# A nanobody against MSS4: design review

The surface this nanobody covers is mostly loop, with a short stretch of helix and some strand, and it mixes aromatic and aliphatic side chains with charged ones. It belongs to the guanine nucleotide exchange factor MSS4 of Homalodisca liturata. Every structure and binding outcome described here is computed, not measured.

Target sequence: MSGNNDLNSTVDVQSLIEEGKNKQTVFCIQCPSKILCKGVGHYKEIEFSLPNAGPKKIGSEGGVDKEVLKDYWQVDNIYDFENIGYSNTVDGHKYLICADCEVGPLGWQNLETKASYLAVARVKYGD

Starting nanobody, 125 residues: QVQLVESGGGSVQAGGSLRLSCAASGKTDDILTMGWFRQAPGKEREGVAALYAGGGSTYYADSVKGRFTVSLDNAKNTVYLQMNSLKPEDTALYYCAATNLKVRLRKWLSKMKYWGQGTQVTVSA

Modelled complex:
């Protein structure tokens, strides 16, 4: 098993995984909304270039900034989320948002398989 | 964009039945929740029934439980409202609504993004 190779990260992904699934309840990064119950998401390592979240940036320069993320909770049925929404399709992709406050992208959906991928780094955790 | 077109409204005597239809077109694969609202003259719009487009769960207002049934035909992108045992107080303009959000169905009333033009239902005593 590879060790943690991101020394600037505040999150050790392995501490969030139990038997391949999210160990803790998943909440929206911005509001108290519950996104996933414990054990519903399956951990998946897949690189995807996800647009940066948030409606406004300090010192905005225009254009769409993206971030390559590799750690996701895979959810095969969108209705297994407690709370989620789609953004409008952008760049030929469908992105996930919080249904309560609409912040996003929190993740992306594969249009062929319909599997959803919620970014481990773009959500909060709790018990 | 999603467009919603209602049909099936009309006049009926108390105790009768009507079936409303709402055809969805446009980017319908983004729709996660659909439902029906109504508005009587001089009253606020109220939620009547809702369902997840993927199936499984339905919601009904207490005033229509046991009398109305909401259903969806995914092949036709059409949601229906079967209204039985109609009462004069069911008289209203009925609207179809849809959203790209999945929330607990109790919260769906404030989350609708797309609306139809409405179809009139009139129930005479």
């Amino acid at each position: 098993m590879s060790g943690n190779n991101d020394l600037n990260s505040t999150v050790d992904v392995q501490s969030l995984i139990e038997e391949g699934k999210n160990k803790q309840t998943v909440f929206c990064i911005q509001c108290p909304s519950k996104i996933l119950c414990k054990g519903v998401g399956h951990y998946k390592e897949i690189e995807f270039s996800l647009p940066n979240a948030g409606p406004k940036k300090i010192g905005s320069e225009g254009g769409v900034d993206k971030e390559v993320l590799k750690d996701y909770w895979q959810v095969d049925n969108i209705y297994d989320f407690e709370n989620i929404g789609y953004s409008n399709t952008v760049d030929g992709h469908k992105y996930l948002i919080c249904a309560d406050c609409e912040v996003g992208p929190l993740g992306w959906q594969n249009l062929e398989t319909k599997a959803s991928y919620l970014a481990v780094a773009r959500v909060k955790y709790g018990d | 964009q999603v467009q919603l077109v209602e049909s099936g409204g009309g006049s009926v005597q108390a105790g009768g039945s009507l079936r409303l239809s709402c055809a969805a077109s446009g980017k319908t694969d983004d729709i996660l929740t659909m439902g029906w609202f109504r508005q009587a003259p001089g009253k606020e719009r109220e939620g009547v029934a809702a369902l997840y487009a993927g199936g499984g769960s339905t919601y009904y207002a207490d005033s229509v439980k046991g009398r109305f049934t909401v259903s969806l035909d995914n092949a036709k992108n059409t949601v229906y409202l079967q209204m039985n045992s109609l009462k004069p107080e069911d008289t209203a303009l009925y609207y179809c609504a849809a959203t790209n959000l999945k929330v607990r169905l109790r919260k769906w009333l404030s989350k609708m993004k797309y609306w139809g033009q409405g179809t009139q239902v009139t129930v005479s005593a």

Numbering runs sequentially along each chain and follows no antibody scheme. At the start, the binder's CDR1 and CDR2 loops meet around target Tyr79, with CDR1 also reaching Thr89 and Lys94. CDR3 pairs with the backbone of target Ile84 and Tyr86, rests against Ile97 and Ala99, and forms salt bridges with Asp100 and Glu102. Each design is made from, and compared with, the best so far, called the incumbent. All substitutions are in the binder.

## 1. p.Leu101Ile

With p.Leu101Ile in CDR3, computed binding goes down sharply. The leucine lies against target Ile97 and Ala99, whereas isoleucine keeps only Ala99. The side chains are equal in size, so the likely problem is shape: isoleucine branches closer to the backbone and may fit this spot less well.

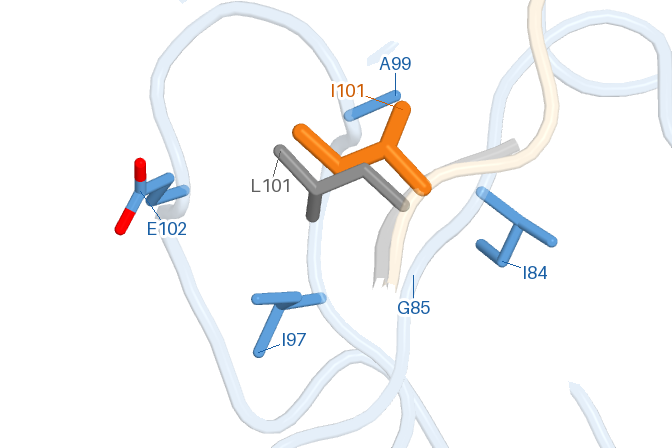
The p.Leu101Ile substitution, with the old side chain in gray, the new one in orange and target residues, including Ile97 and Ala99, in blue. Here and below, any dashes link polar atoms that lie close in one sampled model; the text goes by what most predictions agree on, which may be fewer bonds.

## 2. p.Leu101Tyr

The p.Leu101Tyr design ranks far lower than the incumbent. Tyrosine keeps target Ala99, gives up Ile97, and adds contact with Gly85 and a hydrogen bond to Glu102. The nanobody also shifts: binder Tyr52 and Lys102 reach target Ile78 and binder Ser57 meets target Tyr79, but binder Leu32 and Ala53 lose their hold on that tyrosine. The ring seems to fit only at the expense of the original pose.

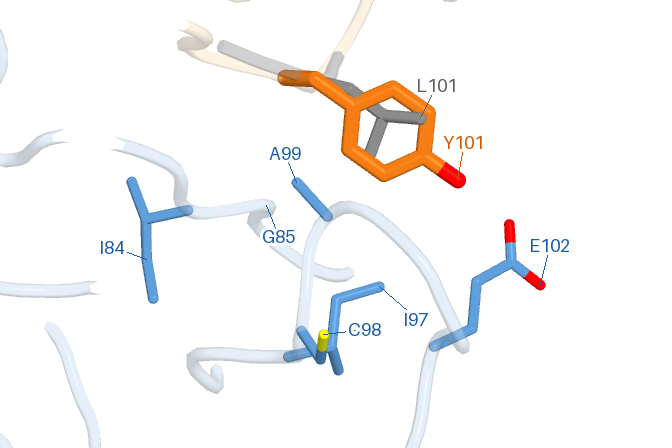
The p.Leu101Tyr substitution among target Gly85, Ile97, Ala99 and Glu102.

## 3. p.Leu32Met

In CDR1, p.Leu32Met is expected to make a weaker binder. Like leucine, methionine sits against target Ile78, Tyr79 and Tyr86 and keeps a backbone hydrogen bond to Tyr79, and it also reaches Ile84. However, the bond from the backbone of binder Ala53 to target Tyr79 disappears. That loss, or the cost of ordering a more flexible side chain, may outweigh the added contact.

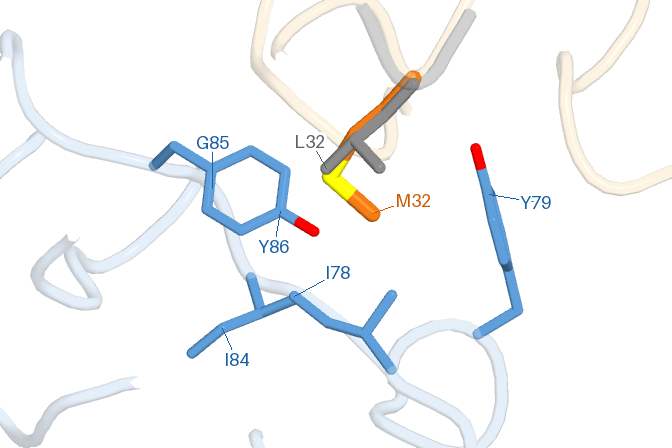
The p.Leu32Met substitution with target Ile78, Tyr79, Ile84 and Tyr86.

## 4. p.Lys102Asn

The CDR3 substitution p.Lys102Asn sends computed binding steeply down. Lysine lies along target Tyr79 and hydrogen-bonds to the backbone of Phe81. Asparagine does neither, instead bonding to the backbone of target Ile78 and leaning on Ile84, with which the main-chain pairing survives. Binder Ala53 also loses its bond to target Tyr79, and a new salt bridge from binder Arg104 to target Glu82 does not compensate. Lysine's long reach and charged tip probably matter here.

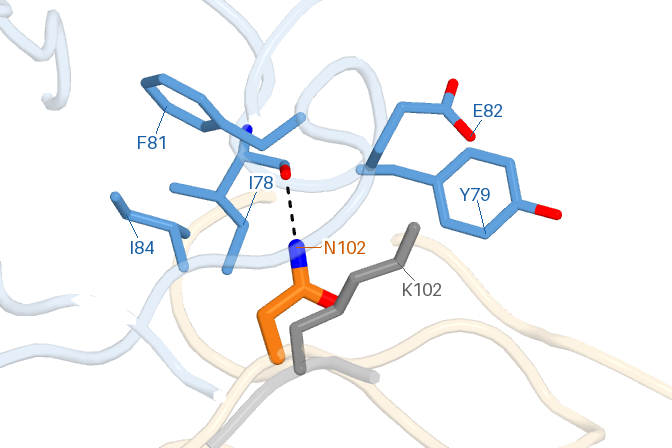
The p.Lys102Asn substitution beside target Ile78, Tyr79, Phe81 and Ile84.

## 5. p.Arg104Pro

The design carrying p.Arg104Pro, also in CDR3, ranks higher and becomes the incumbent. Arginine only grazes target Glu82, and proline only grazes Glu82 and Asn83, so the notable changes lie elsewhere. Binder Lys107 gains a hydrogen bond to target Asn83, and binder Lys111 trades a bond to the backbone of target Asp100 for a salt bridge with that residue.

Proline restricts backbone motion and may hold the loop in a shape that presents these lysines well. Binder Leu101 loses target Ile97 here, which suggests that losing this contact does not alone explain the earlier results at position 101.

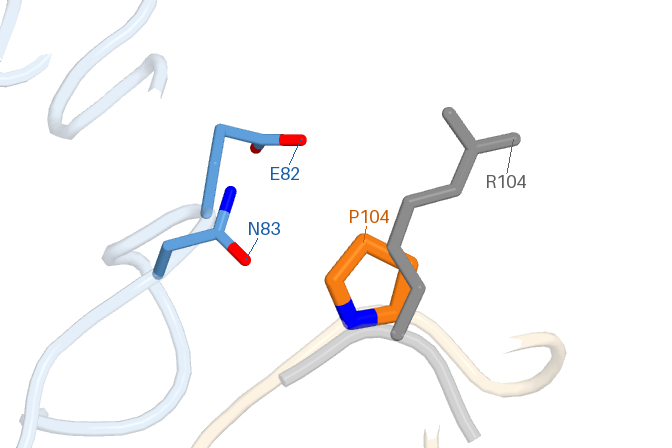
The p.Arg104Pro substitution near target Glu82 and Asn83.

## 6. p.Lys113Asp

Reversing a CDR3 charge with p.Lys113Asp brings computed binding down. Lysine forms a salt bridge with target Glu102, while aspartate finds no lasting partner. The backbones of binder Asp29 and Ala53 also lose their bonds to target Lys94 and Tyr79, respectively, although binder Asp30 and Lys102 gain contacts. A negative charge plausibly suits this acidic part of the target poorly.

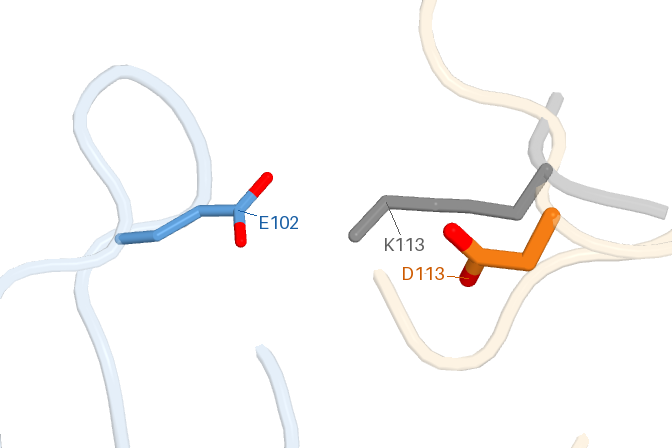
The p.Lys113Asp substitution and target Glu102.

## 7. p.Lys102Leu

A much weaker binder is expected from p.Lys102Leu. Leucine lies against target Tyr79 and Ile84 and preserves the main-chain pairing, but it cannot make lysine's hydrogen bonds to the backbone of target Tyr79 and Phe81. Binder Lys107 also loses target Asn83, and the hydrogen bond from binder Lys111 moves from the backbone of target Ala99 to that of Asp100. Together with the asparagine result, this suggests that the site needs both a long hydrocarbon stem and a hydrogen-bond donor at its end.

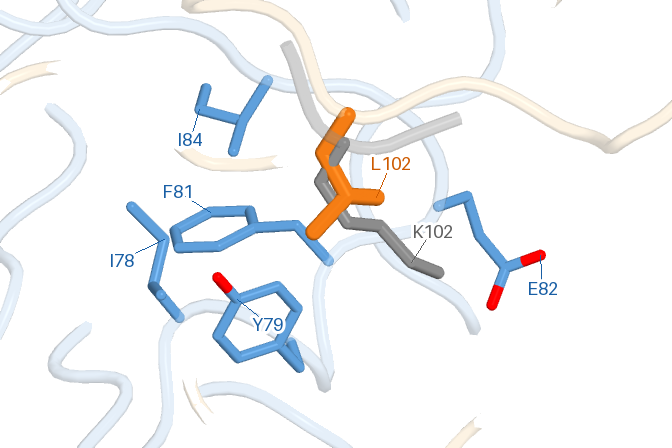
The p.Lys102Leu substitution with target Tyr79, Phe81 and Ile84.

## 8. p.Lys107Arg

Computed binding holds about level with p.Lys107Arg in CDR3, and the incumbent stays. Arginine reproduces lysine's hydrogen bond to target Asn83 and its salt bridge with Asp100, while binder Lys102 adds a bond to the backbone of target Glu82. Either long, positive side chain appears to serve.

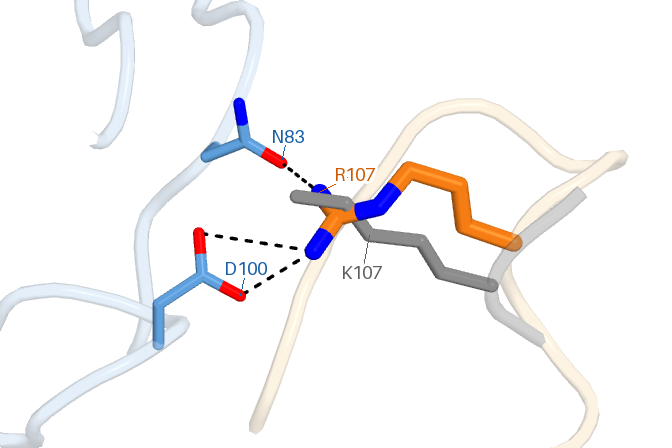
The p.Lys107Arg substitution next to target Asn83 and Asp100.

## 9. p.Val103Thr and p.Leu109Glu

When p.Val103Thr and p.Leu109Glu are made together in CDR3, computed binding goes up, and both join Pro104 in the new incumbent. Threonine, like the valine it replaces, only brushes target Glu82, Asn83 and Ala99, and neither residue at binder position 109 engages the target consistently. The contacts do not explain the gain. Both substitutions make the loop more polar, but neither is tested alone, so neither can take the credit.

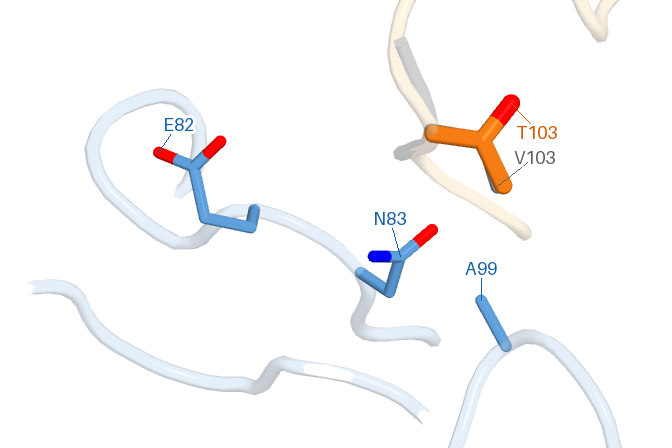
The p.Val103Thr substitution near target Glu82, Asn83 and Ala99.

## 10. p.Tyr52Lys

With p.Tyr52Lys in CDR2, the design ranks far below the incumbent. Both side chains rest against target Tyr79, but binder Lys102 loses its hydrogen bond to that residue's backbone. A flexible, charged chain is probably a poor replacement for the broad, rigid face of an aromatic ring.

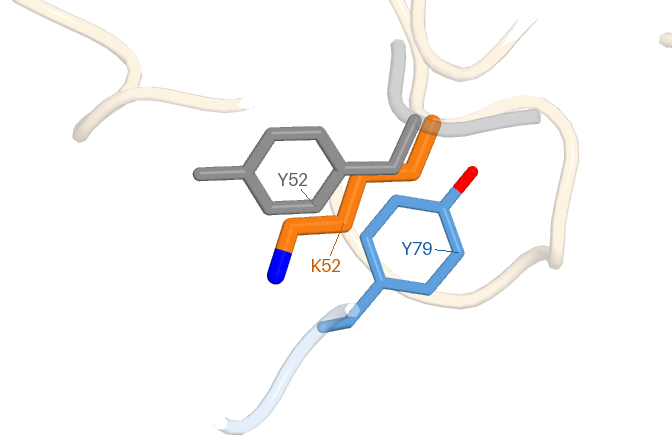
The p.Tyr52Lys substitution beside target Tyr79.

## 11. p.Tyr52Leu and p.Gly55Asp

Pairing p.Tyr52Leu with p.Gly55Asp in CDR2 is expected to give a far weaker binder. Leucine still meets target Tyr79, and aspartate skims that residue where glycine has no regular contact. Binder Lys111 gains a bond to the backbone of target Asp100. Loss of the aromatic ring would fit the previous result, but replacing glycine could also strain the loop, and the effects cannot be separated.

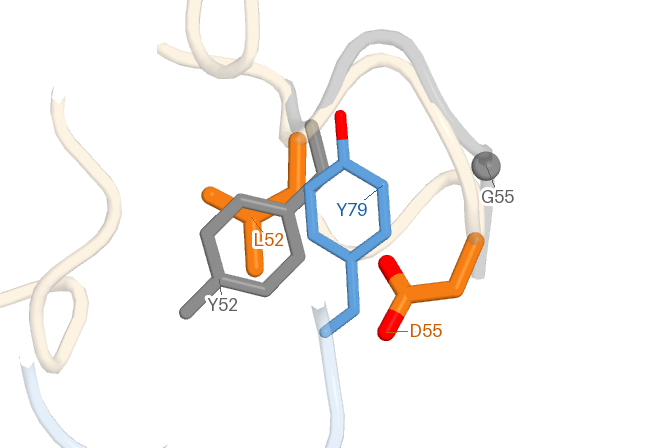
The p.Tyr52Leu and p.Gly55Asp substitutions with target Tyr79.

## 12. p.Ile31Pro and p.Tyr52Gly

Combining p.Ile31Pro in CDR1 with p.Tyr52Gly in CDR2 takes computed binding a long way down. In the incumbent, binder Tyr52 lies against target Tyr79, which binder Ile31 touches only lightly. The new design cannot be placed reliably on the target, so its contacts are unknown. Glycine removes the ring and proline may distort CDR1, and either or both could be responsible.

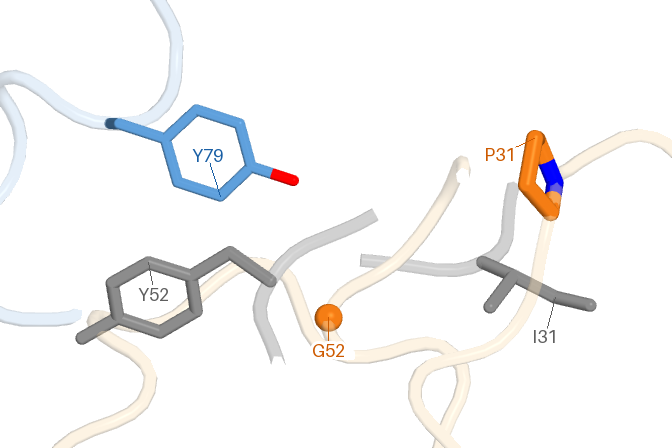
The p.Ile31Pro and p.Tyr52Gly substitutions with target Tyr79.

## 13. p.Lys27Leu

The CDR1 substitution p.Lys27Leu leaves the ranking essentially unchanged and is not carried forward. Lysine hydrogen-bonds to target Thr89 in the starting design but has only a glancing contact in the incumbent, and leucine has no persistent contact. The position seems to contribute little.

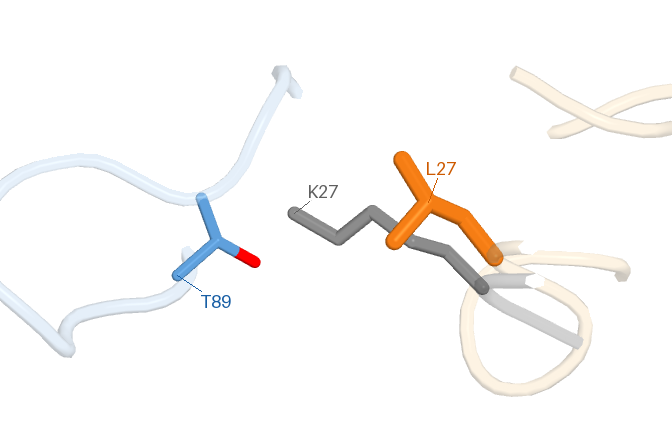
The p.Lys27Leu substitution and target Thr89.

## 14. p.Asp30Glu

Lengthening a CDR1 side chain with p.Asp30Glu gives a binder of about the same expected strength, so the incumbent remains. The salt bridge from aspartate to target Lys94 gives way to faint contacts with Tyr86, Ser87, Asn88, Thr89 and Lys94. The bridge may be worth little, as is common when water competes for the charges.

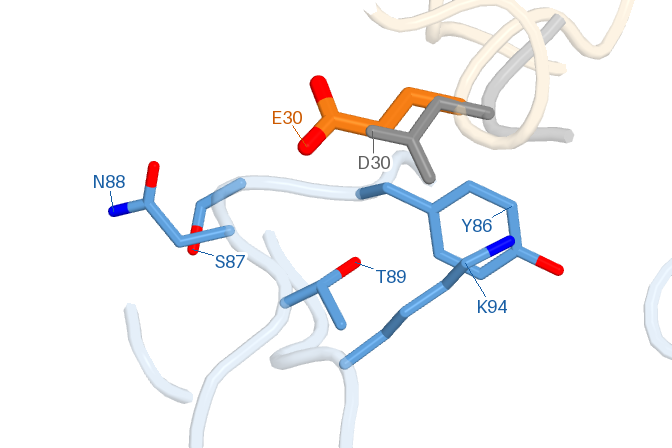
The p.Asp30Glu substitution with target Tyr86 through Thr89 and Lys94.

## 15. p.Asp30Gln

The p.Asp30Gln design ranks about level with the incumbent and is not adopted. Glutamine likewise exchanges the salt bridge for light contact with target Tyr86 through Thr89 and Lys94. Since a neutral amide does about as well as either acid, the negative charge appears dispensable.

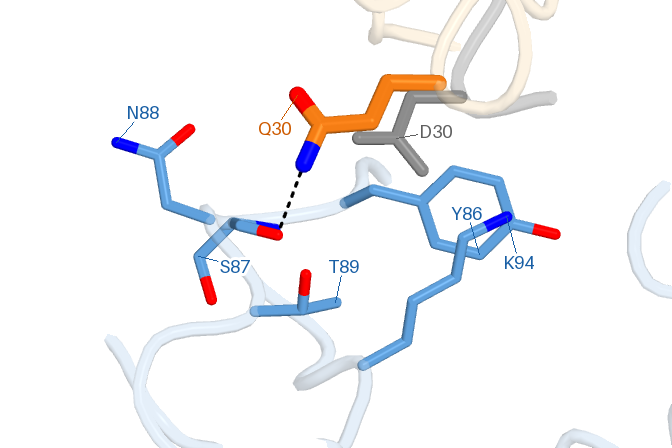
The p.Asp30Gln substitution alongside target Tyr86 through Thr89 and Lys94.

## The resulting nanobody

The best overall is design 9, which carries p.Val103Thr, p.Arg104Pro and p.Leu109Glu. It ranks far higher than the starting nanobody, and its interface is predicted with confidence.

Final sequence: QVQLVESGGGSVQAGGSLRLSCAASGKTDDILTMGWFRQAPGKEREGVAALYAGGGSTYYADSVKGRFTVSLDNAKNTVYLQMNSLKPEDTALYYCAATNLKTPLRKWESKMKYWGQGTQVTVSA

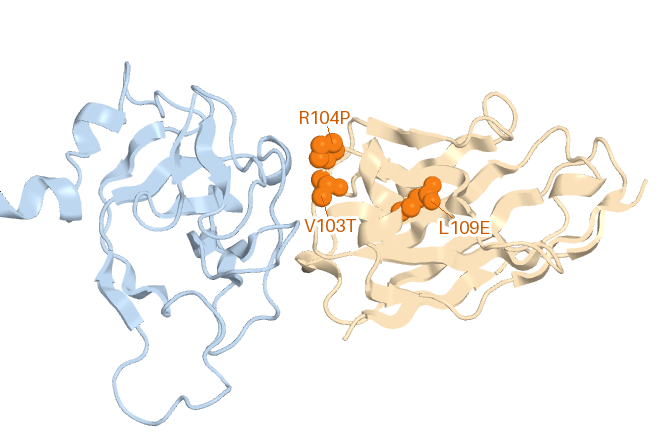
The whole final complex, with the target in pale blue, the binder in pale orange and the side chains that differ from the start as orange spheres.

## What this target wants from a binder

The predictions favor a close fit around target Tyr79, supplied by binder Leu32, an aromatic residue at position 52 and backbone hydrogen bonds from Leu32, Ala53 and Gly54. In CDR3, binder Asn100 and Lys102 pair with the main chain of target Tyr86 and Ile84, respectively. Leucine is preferred at binder position 101, against target Ala99, and lysine at 102, where its tip reaches the backbone of target Tyr79, Phe81 and Glu82.

They also favor positive side chains facing the target's acids: binder Lys107 and Lys111 for target Asp100, and binder Lys113 for target Glu102. Arginine does about as well at 107, and binder positions 27 and 30 tolerate the substitutions tried.

The changes to avoid are reshaping binder Leu32 or Leu101, shortening and neutralizing Lys102, removing the ring of Tyr52 and making position 113 acidic. The predicted gains come instead from CDR3 positions with little direct contact: proline at 104, and threonine at 103 together with glutamate at 109.